Editing a nanobody against bacterial cysteine dioxygenase

The target is a bacterial cysteine dioxygenase: MAIGAARMRDTFEAYIDEVRSVWGDGKDGQLPFKVKALMEKLFASTSPQDGWMARLIGEAKPSRELYRDPDCGFIQMGHVHAQGHGNLPHDHGPCWVIYGSYSGVTEITLYRRTDDGKEPGRAALEKKALHRLSPGVVQPYLPGDIHSTKAVEGPAVVFRFLSYDLEKIERHRYNMEKGTIALV

The starting nanobody, numbered sequentially along its chain: QVQLVESGGGMVQPGGSLRLSCAASGFTIITYVMSWVRRAPGKGPEWVSVILGKNALTSYADSVEGRFTISRDNAKNTLYLQMNSLKPEDTALYYCARVEFIGEDSPSYYWGQGTQVTVSS

This is the structural model for those sequences.
């Protein structure tokens, strides 16, 4: 009987166990930074030849759910993005998110709202900051942060940690050219 | 016109070596995920190896790790597979493949014609 196979932990399983161990009730303001540090450790300890990473890279899917925690509610996503892959500005409502670059370079643009929020369907944005996520860099984005991403040196291998299931919350997508905001 | 042309296959005895080449035209291989895939007689495709990104991140199937090496020459726009310590189980038609990112959830592949590798006594 291969008891070790059922009980052996790869680096991804160890990472998930560590996230669970620091999660508490999920409301600690330092939690995004603790998970950032754990993701940095995951990247530092994981070779492209490690089984779970090799499978992710070899399958090369643009978006893949790697883990969904049934108790704490967090979700770990993995992505292989083409050169130039990107999205429009969006938020994650009450959720915080972490982007980690394992390979390639992803730029993340932060935005601020410049309107007063009183006209339904309308929002004006301006760029606030630009973050360059080179290999090994991990960056949290807090509740309410409006951001967009672009793979500027692709293909890129990107890990995205979600503090909660985004399909179960109210969140928005923005169009800067048209000055619009819509529910996702 | 996008083309992938594989070469370097042949017959070799167990324990021997071969080097496969894949000449790419119509696109620049460094900006894509490039892969070797093989199809043994009577079997479906089996992923062998992948190379991606500016820093040449590589990964291998368990069955070939330590024996096969994927590489590329960006100036010649050419992908390689160095195959050492070949086994009869490595007998297959070997394809060079470019990963296509069509939609958010499903890559597809552009395939070359393949090159036959036969390992037998």
């Amino acid at each position: 009987m291969a008891i070790g196979a059922a009980r052996m932990r790869d680096t991804f399983e160890a990472y998930i166990d560590e996230v669970r161990s620091v999660w508490g009730d999920g409301k600690d303001g330092q939690l995004p930074f603790k998970v950032k540090a754990l993701m940095e450790k995951l990247f530092a300890s994981t070779s492209p030849q490690d089984g779970w990473m090799a499978r992710l890279i070899g399958e090369a899917k643009p978006s893949r759910e790697l883990y969904r925690d049934p108790d704490c509610g967090f979700i770990q996503m993995g992505h292989v993005h083409a050169q130039g892959h990107g999205n429009l500005p969006h938020d994650h409502g009450p959720c915080w998110v972490i982007y980690g670059s394992y390979s390639g370079v992803t730029e993340i643009t932060l935005y601020r709202r410049t309107d007063d929020g009183k006209e339904p369907g309308r929002a004006a944005l301006e760029k606030k900051a630009l973050h360059r996520l080179s290999p090994g860099v991990v960056q949290p984005y807090l509740p309410g942060d409006i951001h967009s991403t672009k793979a500027v040196e692709g293909p890129a291998v990107v890990f995205r940690f979600l503090s909660y299931d985004l399909e179960k919350i109210e969140r928005h997508r923005y169009n800067m050219e048209k000055g619009t905001i819509a529910l996702v | 016109q996008v083309q992938l042309v594989e070469s370097g296959g042949g017959m070799v005895q167990p324990g021997g070596s071969l080097r496969l080449s894949c000449a790419a035209s119509g696109f620049t291989i460094i900006t894509y995920v490039m892969s070797w895939v093989r199809r043994a007689p009577g079997k479906g495709p089996e992923w062998v190896s992948v190379i991606l990104g500016k820093n040449a991140l590589t990964s291998y199937a368990d069955s070939v790790e330590g024996r096969f090496t994927i590489s590329r020459d960006n100036a010649k726009n050419t992908l390689y597979l160095q195959m050492n310590s070949l086994k009869p189980e490595d007998t297959a038609l070997y394809y060079c493949a470019r990963v296509e990112f069509i939609g958010e959830d499903s890559p597809s592949y552009y395939w070359g014609q393949g090159t036959q590798v036969t390992v037998s006594s």

Every structure and binding outcome described here is computed, and none has been measured.

1. What does T58N do in the binder's CDR2 loop? It is predicted to boost binding, and this mutant becomes the baseline. Thr58 makes a backbone hydrogen bond to the target's Gln49, whereas Asn58 only grazes the target's Pro48. A backbone hydrogen bond between binder Glu104 and target Ser63 also disappears, so the contacts do not explain the gain.

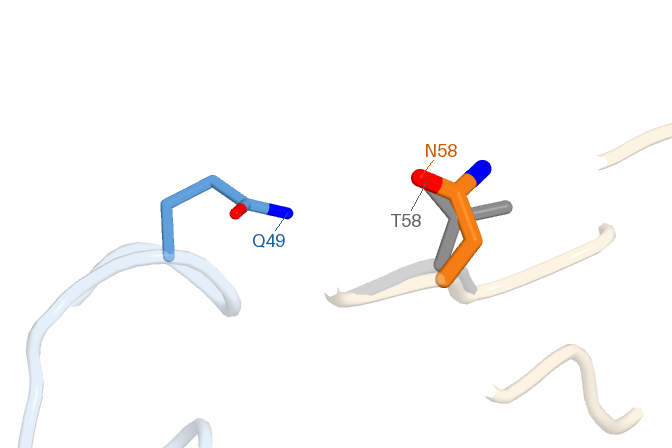
T58N beside target Gln49, with the old side chain in gray, the new one in orange and target residues in blue. Each close-up shows one of several predicted models, with close polar atoms joined by dashes; only those that persist from model to model count as bonds in the text.

2. How does Y32L/S106L, with a leucine each in CDR1 and CDR3, fare? This mutant is expected to be a much weaker binder. In the baseline, Tyr32 brushes the target's Pro155 and Ser106 has no consistent partner on the target. The mutant cannot be placed reliably, and neither edit can be blamed alone.

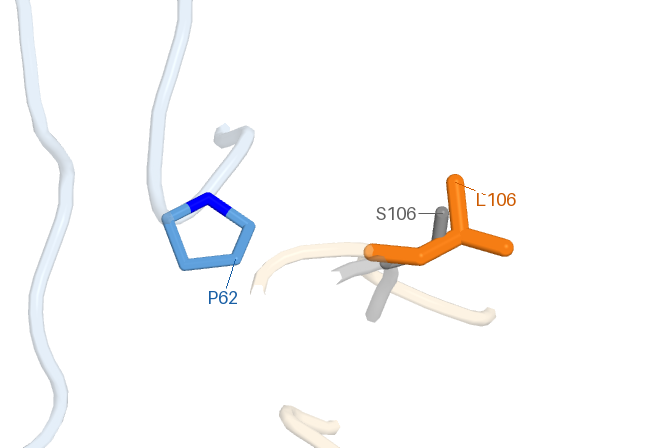
S106L, shown with target Pro62.

3. Does it matter if K54R trades one positive side chain for another in CDR2? The edit is predicted to be neutral and is not kept. Binder Lys54 forms a salt bridge with the target's Glu153, which arginine hardly reaches. That suggests the bridge contributes little, as is common for charge pairs exposed to water.

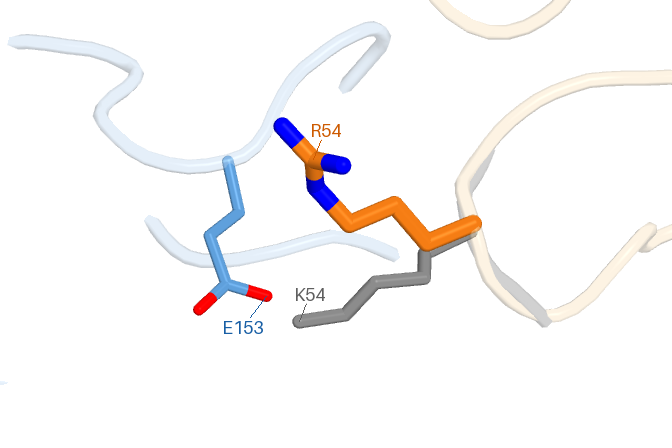
K54R, shown with target Glu153.

4. What about adding positive charge to CDR2 and CDR3 with L57K/E104R? The pair is expected to reduce affinity sharply. Binder Leu57 rests against the target's Pro48, Ile57 and Tyr102, while Glu104 only skims target Pro62. No dependable binding arrangement emerges for the mutant. A charged lysine in that largely nonpolar patch is a plausible cause, though the charge reversal at 104 may contribute.

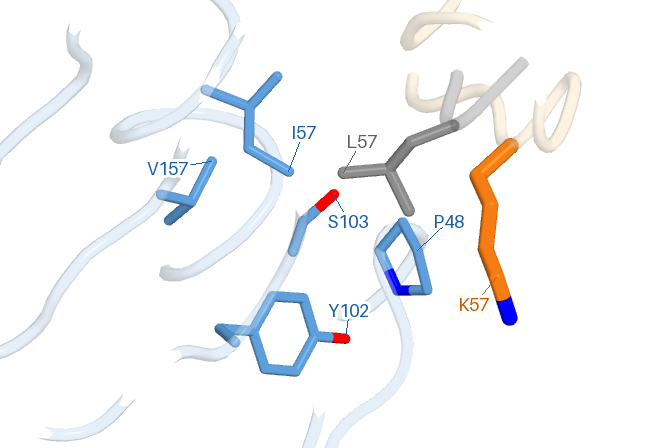
L57K among target Pro48, Ile57, Tyr102, Ser103 and Val157.

5. And if the same position gets a large aromatic side chain, through L57W alone? This is predicted to diminish binding greatly. Leucine's fit against target Pro48, Ile57 and Tyr102 gives way to a complex too uncertain to interpret. Taken with the lysine mutant, this suggests that the patch needs a side chain both nonpolar and modest in size, and Leu57 stays.

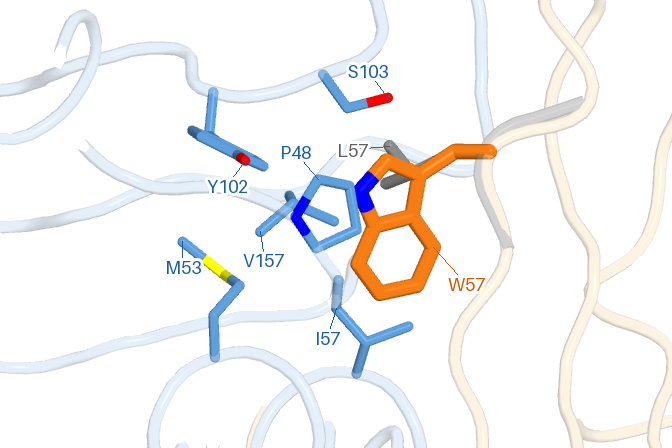
L57W laid onto the baseline's pose, near target Pro48, Met53, Ile57 and Tyr102.

6. Does lengthening an acidic CDR3 side chain with D105E change anything? Predicted affinity stays about level, and the baseline stands. Asp105 makes only glancing contact with the target's Pro62, and glutamate finds no lasting contact, so there appears to be little at stake in this swap.

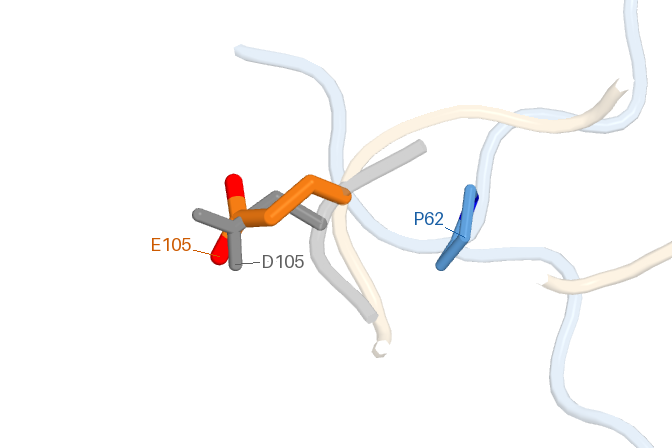
D105E, shown with target Pro62.

7. What happens when P107A removes a proline from CDR3? The edit is expected to enhance affinity and is carried forward. Pro107 lies against the target's Lys61, while the smaller alanine lightly touches target Glu59, Ala60 and Pro62. Such faint contacts hardly account for the gain. Proline's ring restricts the backbone, so its removal may let the loop settle more comfortably.

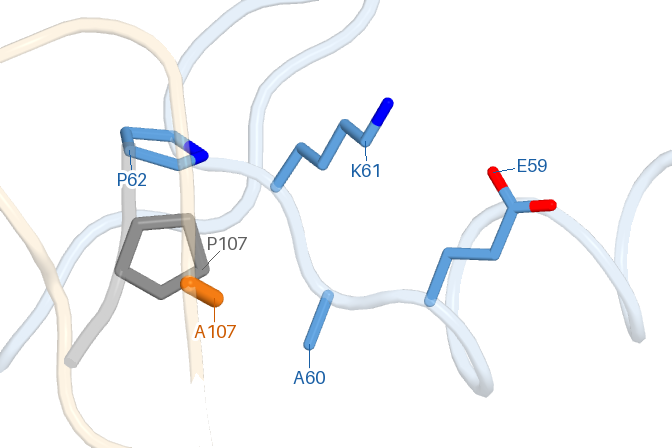
P107A beside target Glu59, Ala60, Lys61 and Pro62.

8. How does the interface respond to more bulk at the start of CDR3, with V99W? The edit is predicted to be strongly deleterious. Valine and tryptophan both sit against the target's Ala60, so the larger side chain gains no new partner. The contacts show no clear cause, but the big indole ring may crowd a space suited to valine.

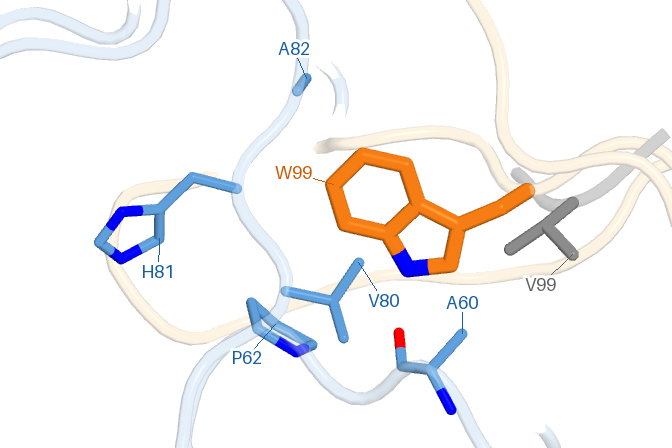
V99W with target Ala60, Pro62, Val80, His81 and Ala82.

9. What comes of I30K/G103R, which puts positive charges in CDR1 and CDR3? The mutant is expected to be a far weaker binder. Binder Ile30 just reaches the target's Gly154 and Pro155, and Gly103 grazes target Pro62. After the edits, the binder's placement is uncertain. Added charge, added bulk or the loss of glycine's flexibility could each be responsible.

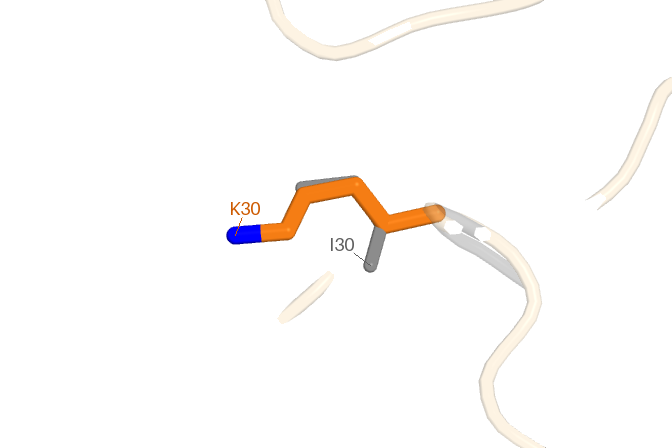
I30K, with no target residue close enough to be drawn.

10. Back at position 107, what does A107R bring? It is predicted to be beneficial and joins the baseline. Where alanine only brushed the target, arginine hydrogen-bonds to the backbone of target Glu59 and lies along Lys61 and Pro62. Its long stem and hydrogen-bonding tip seem well matched to this stretch. The gain comes even though binder Ser59 loses its hydrogen bonds to the target's Gln49 and Pro48 backbone.

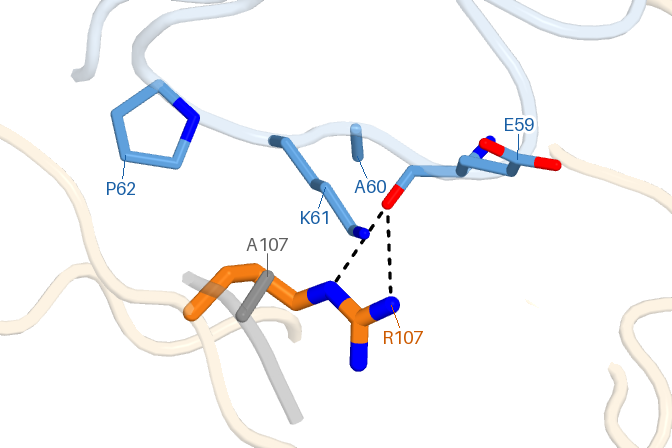
A107R beside target Glu59, Ala60, Lys61 and Pro62.

11. What is the effect of Y32N/L52I, spanning CDR1 and CDR2? Together the edits are predicted to boost binding, and both are kept. Asn32, like the tyrosine, barely meets the target's Pro155. Ile52 retains leucine's packing against that proline and also reaches target Ile57. Binder Ser59 regains both hydrogen bonds and settles against target Ile57, while Lys54 loses its salt bridge to target Glu153. Isoleucine's different branching may suit this nonpolar surface, but neither edit is tested alone.

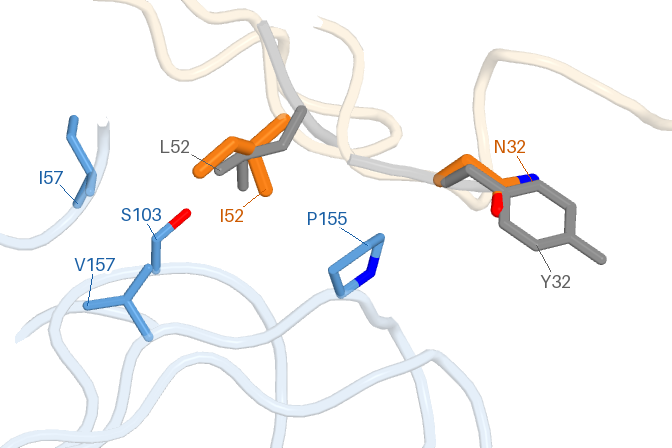
L52I and Y32N with target Ile57, Ser103, Pro155 and Val157.

12. What if S59D makes that CDR2 serine acidic? This is expected to reduce affinity severely. Ser59 hydrogen-bonds to the target's Pro48 backbone and Gln49 while nestling against its Ala54 and Ile57. With aspartate, no trustworthy complex is predicted. A likely reason is that a carboxylate cannot donate a hydrogen bond to a backbone carbonyl and is costly to bury beside nonpolar residues.

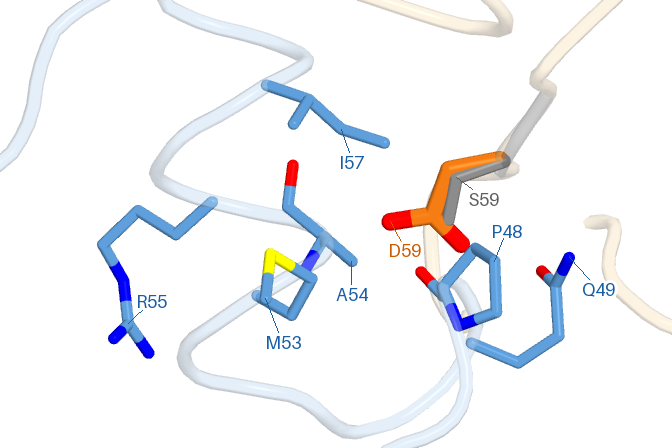
S59D laid onto the baseline's pose, near target Pro48, Gln49, Ala54 and Ile57.

13. How does restoring two starting residues with N32Y/R107P play out? It is predicted to diminish binding by a wide margin. Binder position 32 skims target Pro155 either way. Pro107, however, gives up arginine's hydrogen bond to target Glu59 and its packing against Lys61, leaving only light touches. That points to position 107, in line with the earlier single edits there, though Tyr32 may share the blame.

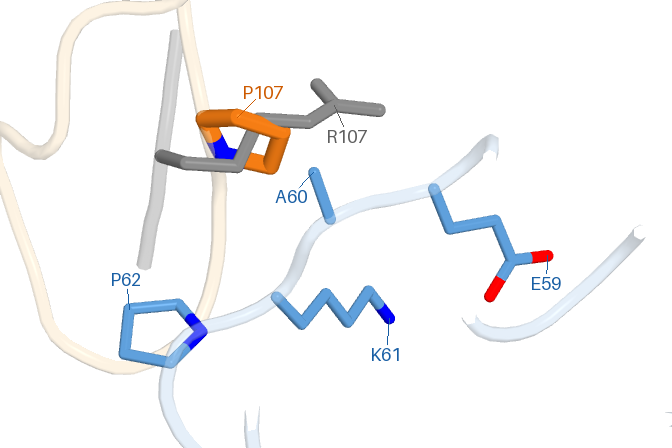
R107P beside target Glu59, Ala60, Lys61 and Pro62.

14. Where do two glycines, N58G/R107G, leave the design? A much weaker binder is expected. In the current baseline, Asn58 makes a backbone hydrogen bond to target Gln49, and Arg107 engages target Glu59 and Lys61. The mutant has no well-defined position on the target. Losing arginine's contacts and loosening both loops could explain this, but the edits cannot be separated.

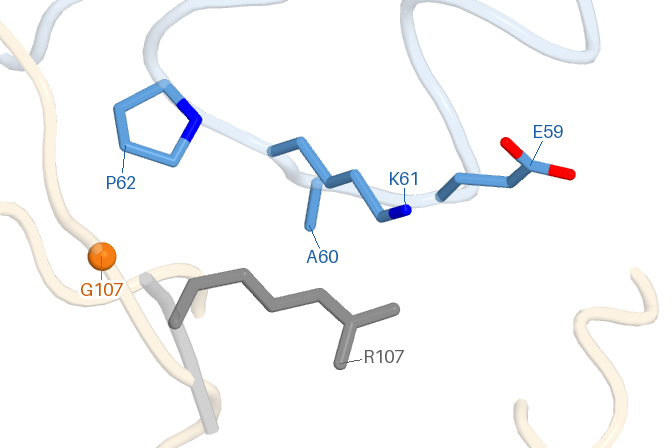
R107G beside target Glu59, Ala60, Lys61 and Pro62.

15. What follows when I102E swaps a nonpolar CDR3 residue for an acid? The edit is predicted to be deleterious. Neither side chain keeps steady contact with the target, and binder Arg107 even gains packing against target Pro62. The contacts leave the loss unexplained, though an effect on the loop's shape is possible.

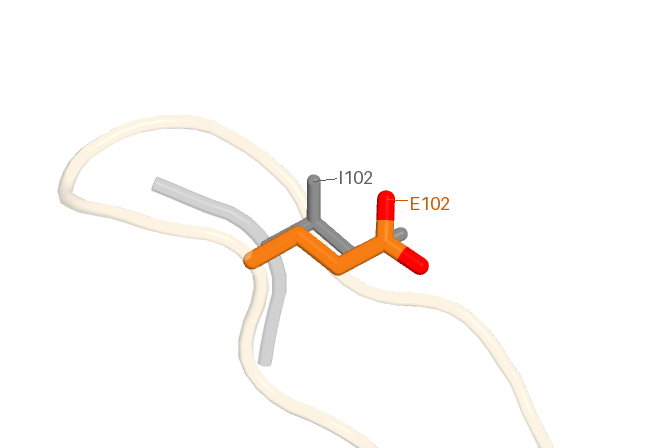
I102E, with no target residue near enough to be shown.

16. What do the conservative edits T31S/D105E amount to? They are predicted to be neutral, so the baseline is unchanged. Ser31 keeps threonine's slight contact with target Gln83, Gly154 and Pro155, and Glu105 brushes target Pro62 and Ser63 as aspartate does. Binder Glu104 gains a hydrogen bond to target His85, with no evident benefit.

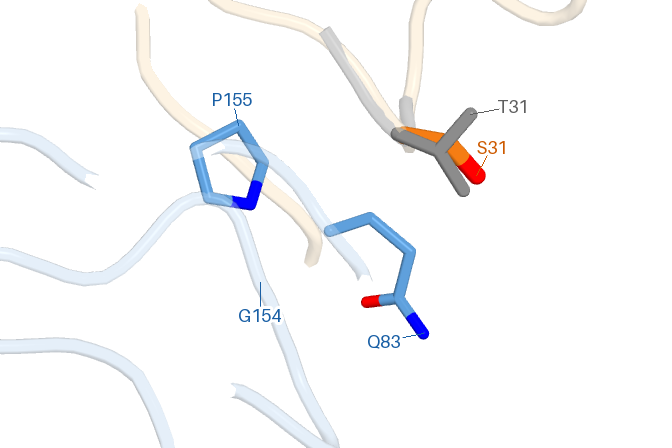
T31S with target Gln83, Gly154 and Pro155.

The best design overall is mutant 11, which carries Y32N/L52I/T58N/P107R relative to the start. It is expected to be a far stronger binder than the starting nanobody, and its interface is predicted with confidence.

Its sequence is: QVQLVESGGGMVQPGGSLRLSCAASGFTIITNVMSWVRRAPGKGPEWVSVIIGKNALNSYADSVEGRFTISRDNAKNTLYLQMNSLKPEDTALYYCARVEFIGEDSRSYYWGQGTQVTVSS

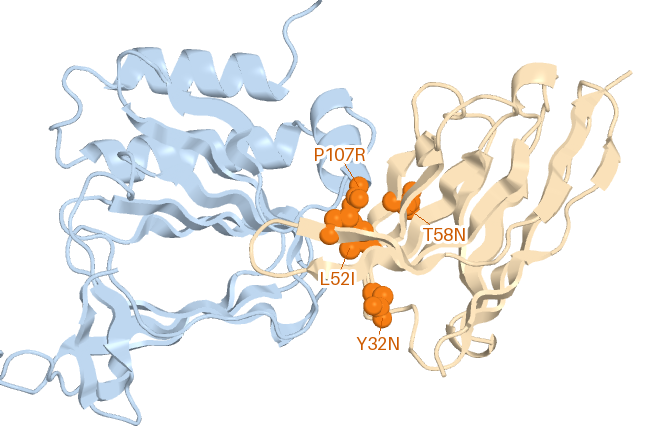
The final complex, with the target in pale blue, the binder in pale orange and the side chains that differ from the start as orange spheres.

Against this target, the predictions favor compact nonpolar side chains across much of the interface. The binder's Val33, Val50, Ile52 and Leu57 cover the target's Pro48, Ile57, Gly58 and Pro155, and binder Val99 meets target Ala60. Three binder aromatics, none of them edited, add packing: Trp47 against target Gly58, Tyr60 against target Gln49, and Phe101 against target Pro62, Val80 and Ala82.

They also favor hydrogen-bond donors that reach the target's backbone: a small serine at binder position 59 for target Pro48, and a long arginine at 107 for target Glu59. Binder Asn58 and Tyr60 add backbone hydrogen bonds to target Gln49, whereas the salt bridge to target Glu153 looks dispensable.

In the binder, the predictions argue against tryptophan at 57 or 99, aspartate at 59, glutamate at 102 and proline at 107. Lysine at 57 and glycine at 107 are suspect too, though each is seen only alongside another edit. Even positions with little target contact deserve care, since Y32L/S106L and I30K/G103R are both predicted to diminish binding greatly.